# A minibinder for the DUF7344 domain-containing protein of Haladaptatus halobius

Target sequence: MDDKHLEPNDISIDTLITVLSNEHRRIILAYLLQENDPALLEELIDCIVREFQPDGEVRQNELRTFTALKLQHVHLPLMDDVGIIEYDTGLKTVEGMDAIELAKPYLEFVRQNNSK

Starting binder sequence: SMSREEIVEEMERLRRVLEDMGYGDLFTIFRSAARKGLEPLERVVEHFAEAFRKEKPEIARVAERILELVRRLRQ

The two are predicted to dock like this:
């Protein structure tokens, strides 16, 4: 607390670029940064499905299943491995780690509609 | 002064430079921001140029050239 507990280079800029290069990972980070931390896995899936399903609620269940598989097996593990989030597979929760603040300047274009 | 065609050609050259340096993912981020507009694109490019300035000035110089071109497109 009196000293910096978070090191300035916990996540390299190269790692940050890798994380930010995927739209689903950008949506996850933006969601957590909007005071939705911690988040349930189901909340993140809902958020992504809403952003990528332009029409047709019937197809949302199919997209939801695919999105859930990708989050659980690809995106959340990757983000957990680099230390920008903590993914608890048993509780199905996602927490932003201190390093998540490093992504904030690069996420302005990922604005949610009702975000303030 | 550069024409709009010359700007597009220079942006494509700079994209190839980034890919050759192993930073194709960076341009993927820039392309995503550009779909939201030139202002979001300018902000993202500026932030990355600043982030690279100390540790990888060669990447920063490419990002700064992209930033200049984006600013010209906004005029």
């Amino acid at each position: 607390m009196d000293d910096k507990h978070l090191e300035p280079n916990d996540i390299s800029i190269d790692t940050l670029i890798t994380v930010l290069s995927n739209e689903h990972r950008r949506i996850i980070l933006a969601y957590l940064l909007q005071e939705n931390d911690p988040a349930l896995l189901e909340e993140l899936i809902d958020c992504i499905v809403r952003e990528f399903q332009p029409d047709g609620e019937v197809r949302q269940n199919e997209l939801r299943t695919f999105t859930a598989l990708k989050l659980q097996h690809v995106h959340l593990p990757l983000m957990d491995d680099v230390g920008i989030i903590e993914y608890d597979t048993g509780l199905k929760t996602v927490e932003g780690m201190d390093a998540i603040e490093l992504a904030k300047p690069y996420l302005e274009f990922v604005r949610q509609n009702n975000s303030k | 002064s550069m024409s709009r065609e010359e700007i597009v050609e220079e942006m494509e050259r700079l994209r190839r430079v980034l890919e050759d340096m192993g930073y194709g993912d960076l341009f993927t981020i820039f392309r995503s921001a550009a779909r939201k507009g030139l202002e979001p694109l300018e902000r993202v490019v500026e932030h990355f140029a600043e982030a690279f300035r100390k540790e990888k000035p060669e990447i920063a110089r490419v990002a700064e050239r992209i930033l200049e071109l984006v600013r010209r497109l906004r005029q």

All structures and effects on binding described here are computed, not measured.

## Phenylalanine 52 to leucine

What does changing phenylalanine 52 to leucine, in the binder's third helix, do?

The variant is predicted to bind far better and becomes the incumbent, the design on which later steps build. Phe52 touches the target's Ile13 and Ile17, whereas Leu52 touches only Ile13. Meanwhile, contact with the target's Phe109 passes from binder residues Ser32, Ala33 and Lys36 to Arg43 and His47. The smaller side chain may let the helices settle more comfortably.

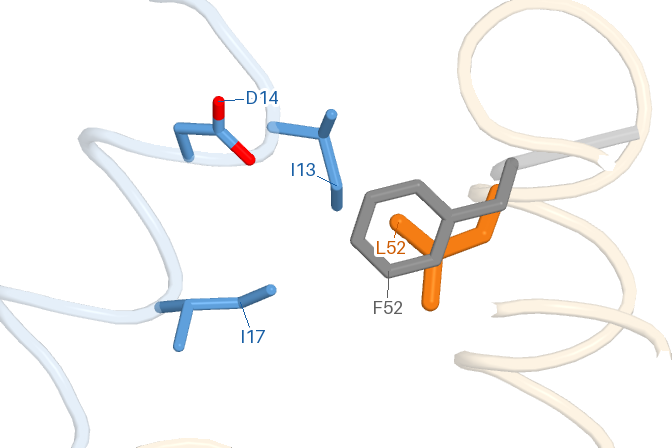
Phenylalanine 52 to leucine, with the old side chain gray, the new one orange and target Ile13, Asp14 and Ile17 blue. The close-ups each come from a single predicted structure, whose polar contacts are dashed; the text goes by what most predictions agree on, which may be fewer bonds.

## Phenylalanine 48 to tyrosine

How does phenylalanine 48 to tyrosine, one turn earlier, compare?

It ranks far worse, so the incumbent stays. Phe48 lies against the target's Ile13, Ile17 and Tyr106, but with tyrosine the binder cannot be placed reliably. The added hydroxyl probably lacks room or a polar partner in this greasy patch.

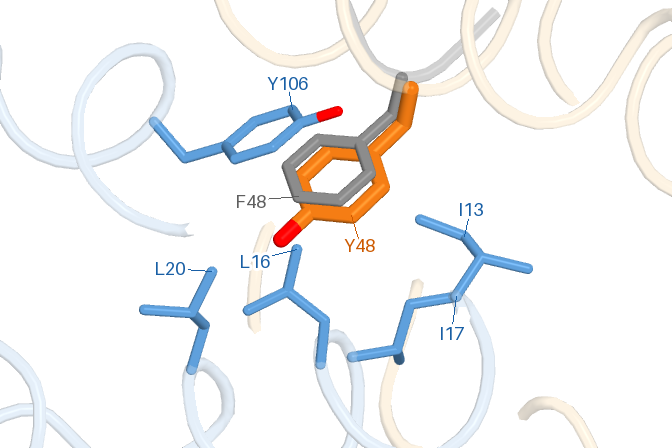
Phenylalanine 48 to tyrosine, near target Ile13, Ile17 and Tyr106.

## Leucine 26 to phenylalanine

What follows from leucine 26 to phenylalanine in the binder's second helix?

The calculation strongly disfavors it, and Leu26 remains. Leucine rests on the target's Ile17, while the variant's position is uncertain. A rigid ring may not fit the space that suits a branched chain.

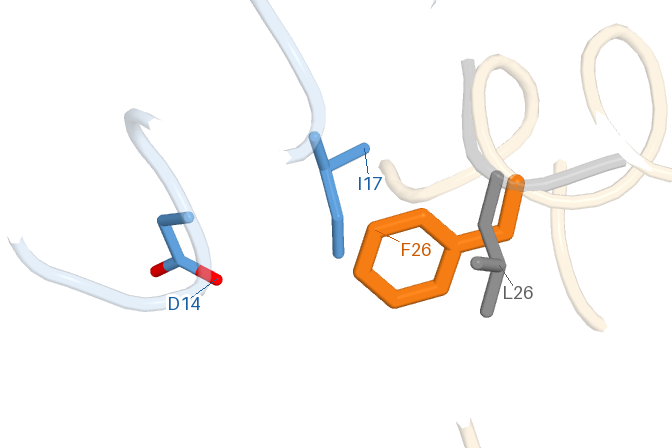
Leucine 26 to phenylalanine, overlaid on the incumbent's pose, near target Asp14 and Ile17.

## Phenylalanine 48 to proline

Where does phenylalanine 48 to proline leave the design?

It comes out far behind in the prediction and is dropped. No dependable arrangement replaces the ring's contacts with target Ile13, Ile17 and Tyr106. Proline offers much less surface and lacks the backbone hydrogen that a helix uses, so both packing and fold may suffer.

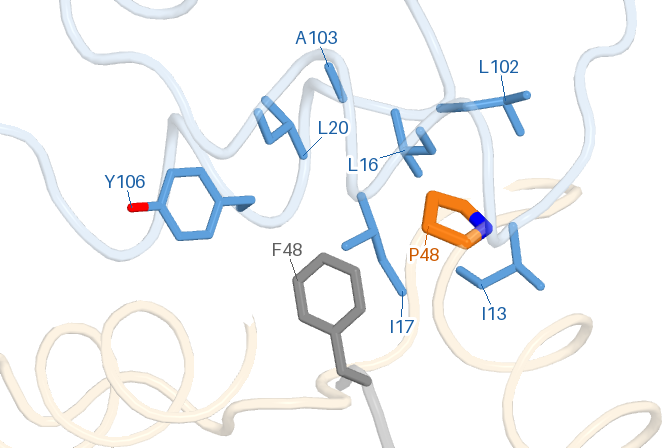
Phenylalanine 48 to proline, overlaid on the incumbent's pose, near target Ile13, Ile17 and Tyr106.

## Isoleucine 29 to tyrosine

How does isoleucine 29 to tyrosine, in the second helix, fare?

Predicted binding is much worse, and the incumbent stands. Ile29 nestles among the target's Ile17, Leu20, Ser21 and Tyr106. With tyrosine the docking becomes doubtful, plausibly because so enclosed a site cannot take a long aromatic group.

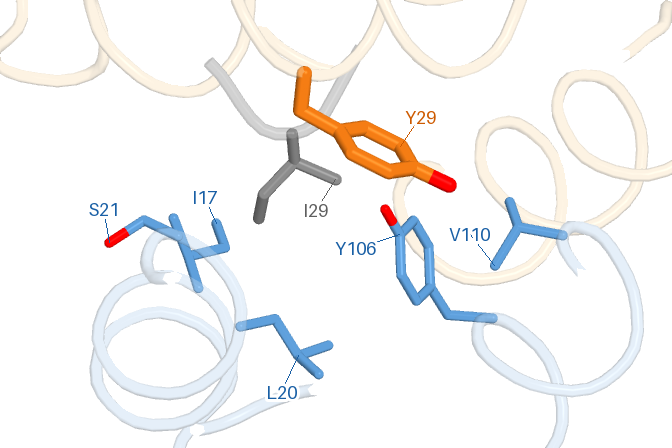
Isoleucine 29 to tyrosine, overlaid on the incumbent's pose, near target Ile17, Leu20, Ser21 and Tyr106.

## Phenylalanine 48 to isoleucine

What is the effect of phenylalanine 48 to isoleucine?

This substitution ranks far worse, leaving Phe48 in place. The model no longer seats the binder convincingly against target Ile13, Ile17 and Tyr106. Taken with tyrosine and proline, this suggests that the site needs a flat, wholly nonpolar ring, and that hydrophobicity alone is insufficient.

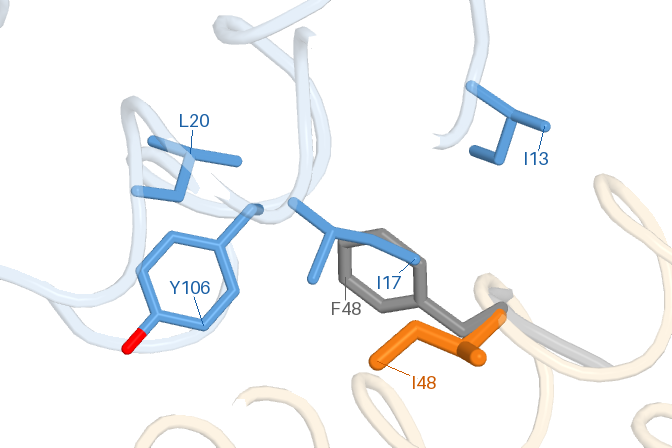
Phenylalanine 48 to isoleucine, overlaid on the incumbent's pose, near target Ile13, Ile17 and Tyr106.

## Leucine 52 to valine

What happens when leucine 52 changes to valine?

The variant comes out behind in the prediction, so Leu52 is kept. Valine still meets the target's Ile13, but the binder shifts. Its Thr28 gains a hydrogen bond to the backbone of target Ser21, and its Ser32 and Ala33 regain Phe109. However, its Tyr23 leaves Ile17, Ile29 leaves Ser21, and Ser32 loses a hydrogen bond to target Arg26. Leucine seems the best fit between bulky phenylalanine and short valine.

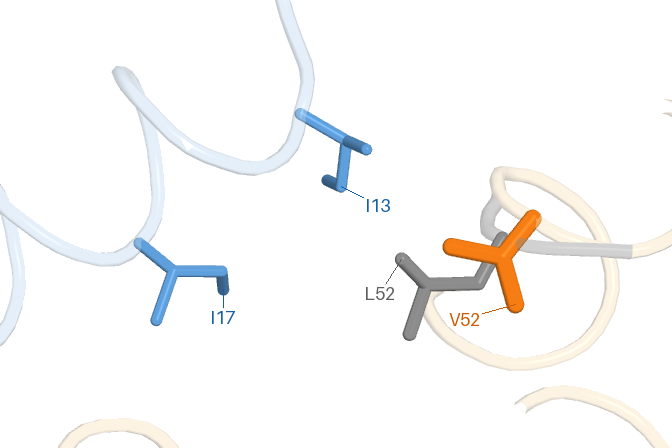
Leucine 52 to valine, near target Ile13 and Ile17.

## Serine 32 to glutamine

How does the design respond to serine 32 to glutamine, in the second helix?

It is predicted to bind worse, and serine stays. Ser32 hydrogen-bonds to the target's Arg26, whereas Gln32 only grazes Arg26 and Tyr106. The binder's Lys36 picks up target Val110, apparently without compensating. Glutamine may be too long to make the same bond.

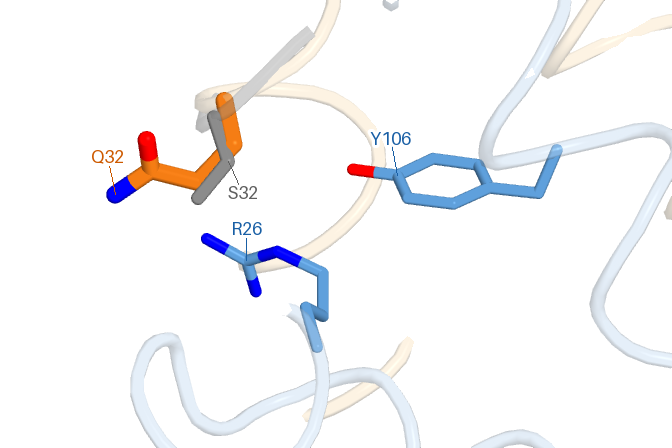
Serine 32 to glutamine, near target Arg26 and Tyr106.

## Proline 40 to threonine

What does proline 40 to threonine, early in the third helix, bring?

The calculation disfavors it, and the incumbent is unchanged. Pro40 merely brushes the target's Phe109 and Val110. Thr40 sits against Val110 and Asn113 and hydrogen-bonds to the latter, while the binder's Lys36 reaches Val110 and bonds to Asn114. These added contacts do not explain the result; proline's rigidity may help shape the start of the helix.

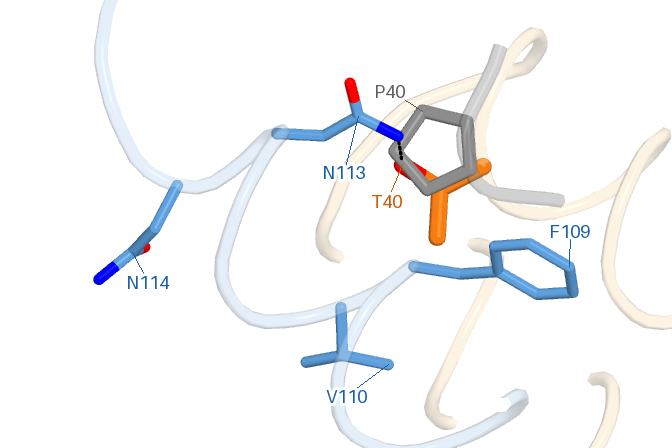
Proline 40 to threonine, near target Phe109, Val110, Asn113 and Asn114.

## Leucine 26 to methionine

How does leucine 26 to methionine turn out?

It ranks far worse and is set aside. Where leucine holds against the target's Ile17, methionine leaves the binding geometry unresolved. Since phenylalanine also does poorly, leucine's compact, branched shape probably matters here.

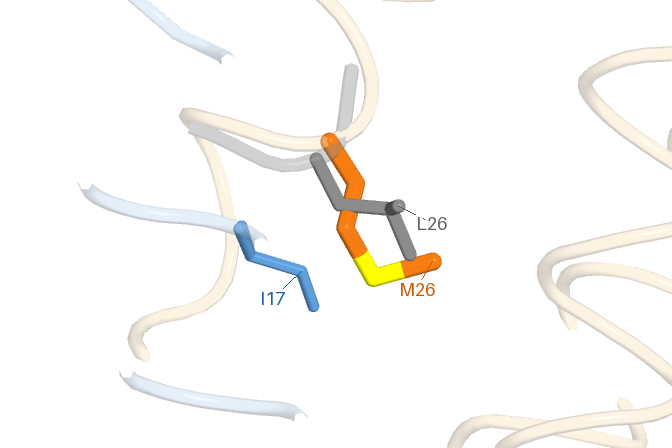
Leucine 26 to methionine, overlaid on the incumbent's pose, near target Ile17.

## Glutamate 55 to lysine

What comes of glutamate 55 to lysine, late in the third helix?

The variant falls far behind in the prediction, so Glu55 remains. Glutamate hydrogen-bonds to the target's His5, and with lysine no trustworthy complex emerges. Reversing the charge removes a hydrogen-bond acceptor and might also disturb the binder's own charge pairing.

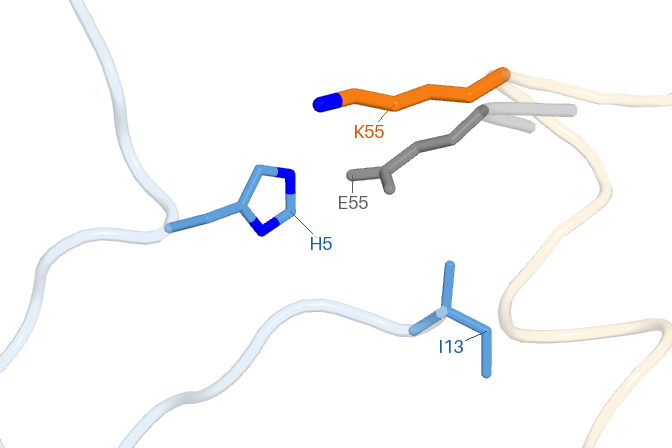
Glutamate 55 to lysine, overlaid on the incumbent's pose, near target His5 and Ile13.

## Aspartate 25 to leucine

Where does aspartate 25 to leucine, in the second helix, rank?

It ranks far worse, and Asp25 is retained. Both side chains touch the target's Ser21, but the binder's Arg43 and His47 lose target Phe109 while its Ala33 regains it. This partly reverses the rearrangement seen with phenylalanine 52 to leucine, suggesting that position 25 influences how the whole binder sits.

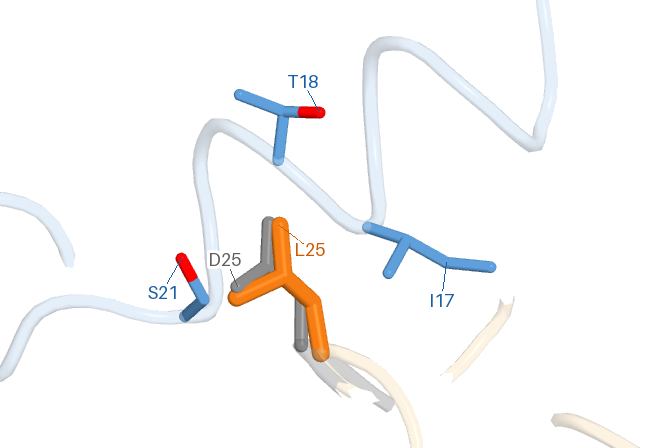
Aspartate 25 to leucine, near target Ile17, Thr18 and Ser21.

## Valine 44 to isoleucine

What difference does valine 44 to isoleucine make in the third helix?

It is heavily disfavored by the calculation, and the incumbent holds. Val44 fits against the target's Tyr106 and Phe109, but the isoleucine variant has no well-defined placement. Even one extra carbon may crowd these rings.

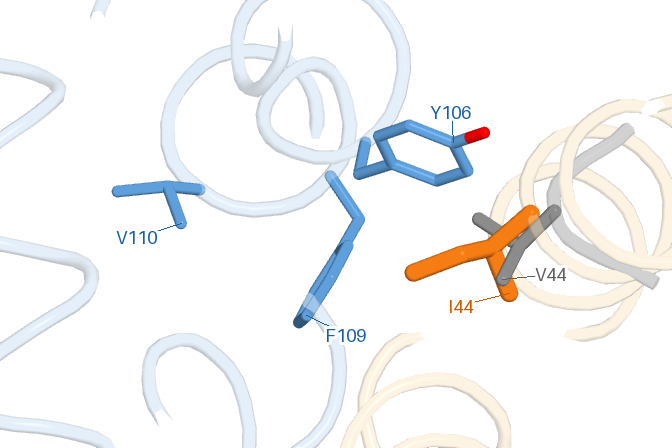
Valine 44 to isoleucine, near target Tyr106, Phe109 and Val110.

## Aspartate 25 to tyrosine

How does aspartate 25 to tyrosine perform?

The variant is predicted to bind far worse and is discarded. Aspartate lies beside the target's Ser21, while tyrosine leaves the binder's orientation in doubt. Like leucine, it replaces a small charged group with a larger neutral one, which may be the shared problem.

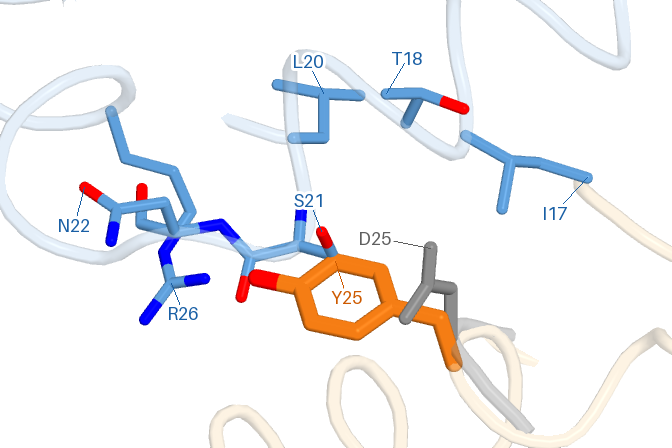
Aspartate 25 to tyrosine, overlaid on the incumbent's pose, near target Ile17, Ser21 and Arg26.

## Glutamate 39 to proline

What results from glutamate 39 to proline, near the start of the third helix?

It comes out far behind in the prediction, so Glu39 stays. Glutamate has no consistent contact with the target, yet the variant cannot be docked with any certainty. Contacts offer no explanation, though a second proline directly before the binder's Pro40 could distort the backbone.

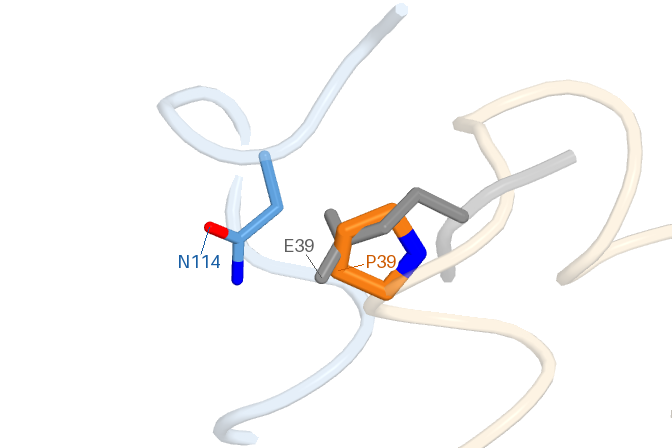
Glutamate 39 to proline, overlaid on the incumbent's pose, near target Asn114.

## Alanine 51 to leucine

How does alanine 51 to leucine, in the third helix, compare?

It is favored by the calculation and becomes the incumbent, joining Leu52. Ala51 hardly reaches the target's Ile13, whereas Leu51 makes full contact, and the binder's Lys36 also gains target Val110. The longer nonpolar side chain probably covers hydrophobic surface that alanine leaves open.

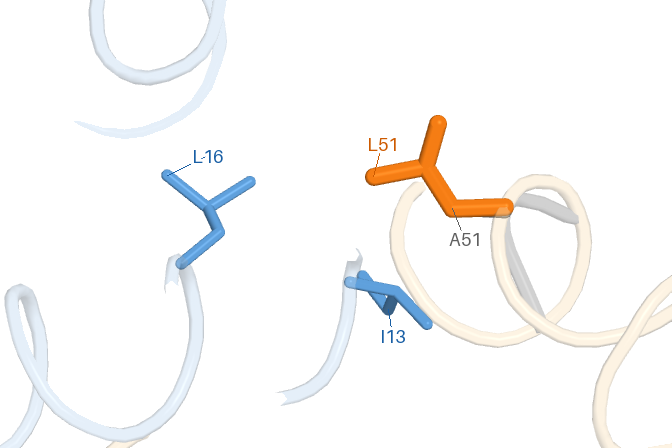
Alanine 51 to leucine, near target Ile13 and Leu16.

## Aspartate 25 to isoleucine

What does aspartate 25 to isoleucine do to this incumbent?

Predicted binding is far worse, and Asp25 stays. Aspartate touches the target's Ser21, but isoleucine yields no reliable model of the complex. All three replacements are bulkier and uncharged, so the site may need a small polar group. Aspartate could also stabilize the beginning of its helix.

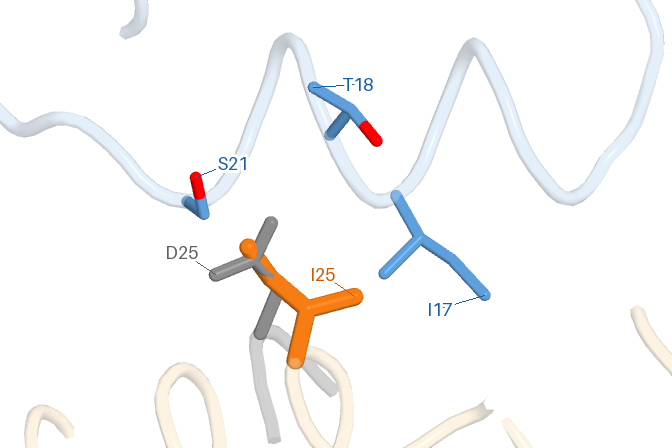
Aspartate 25 to isoleucine, overlaid on the incumbent's pose, near target Ile17, Thr18 and Ser21.

## What the target wants from a binder

The best design combines phenylalanine 52 to leucine with alanine 51 to leucine. It is predicted to bind far better than the starting design, and its interface is modelled with confidence.

Final binder sequence: SMSREEIVEEMERLRRVLEDMGYGDLFTIFRSAARKGLEPLERVVEHFAELLRKEKPEIARVAERILELVRRLRQ

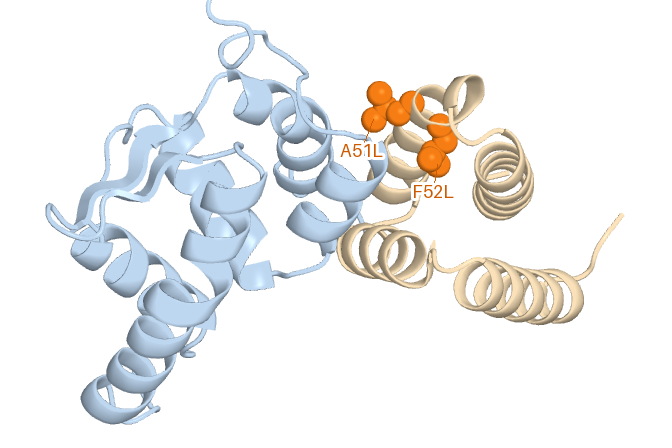
The final complex, with the target pale blue, the binder pale orange and the side chains that differ from the start as orange spheres.

The predictions favor closely fitted nonpolar side chains over the target's Ile13, Ile17, Leu20, Tyr106 and Phe109. On the binder, that means leucines at 51 and 52 against Ile13, phenylalanine at 48 across Ile13 and Ile17, leucine at 26 on Ile17, isoleucine at 29 reaching Leu20, and valine at 44 against Tyr106 and Phe109. The binder's Arg43 and His47 also cover Phe109.

Around this core, the calculations prefer the binder's small polar Asp25 beside target Ser21, its short Ser32 bonded to Arg26, and its acidic Glu55. The binder's Tyr23 and Lys56 engage target Asp14 through a hydrogen bond and a salt bridge, although no step tests them.

The predictions argue against extra bulk at binder positions 25, 29, 32 and 44, reshaping 26 or 48, reversing the charge at 55, adding proline at 39 or replacing it with threonine at 40. Added size is favored only at 51, where the original side chain falls short of its hydrophobic partner.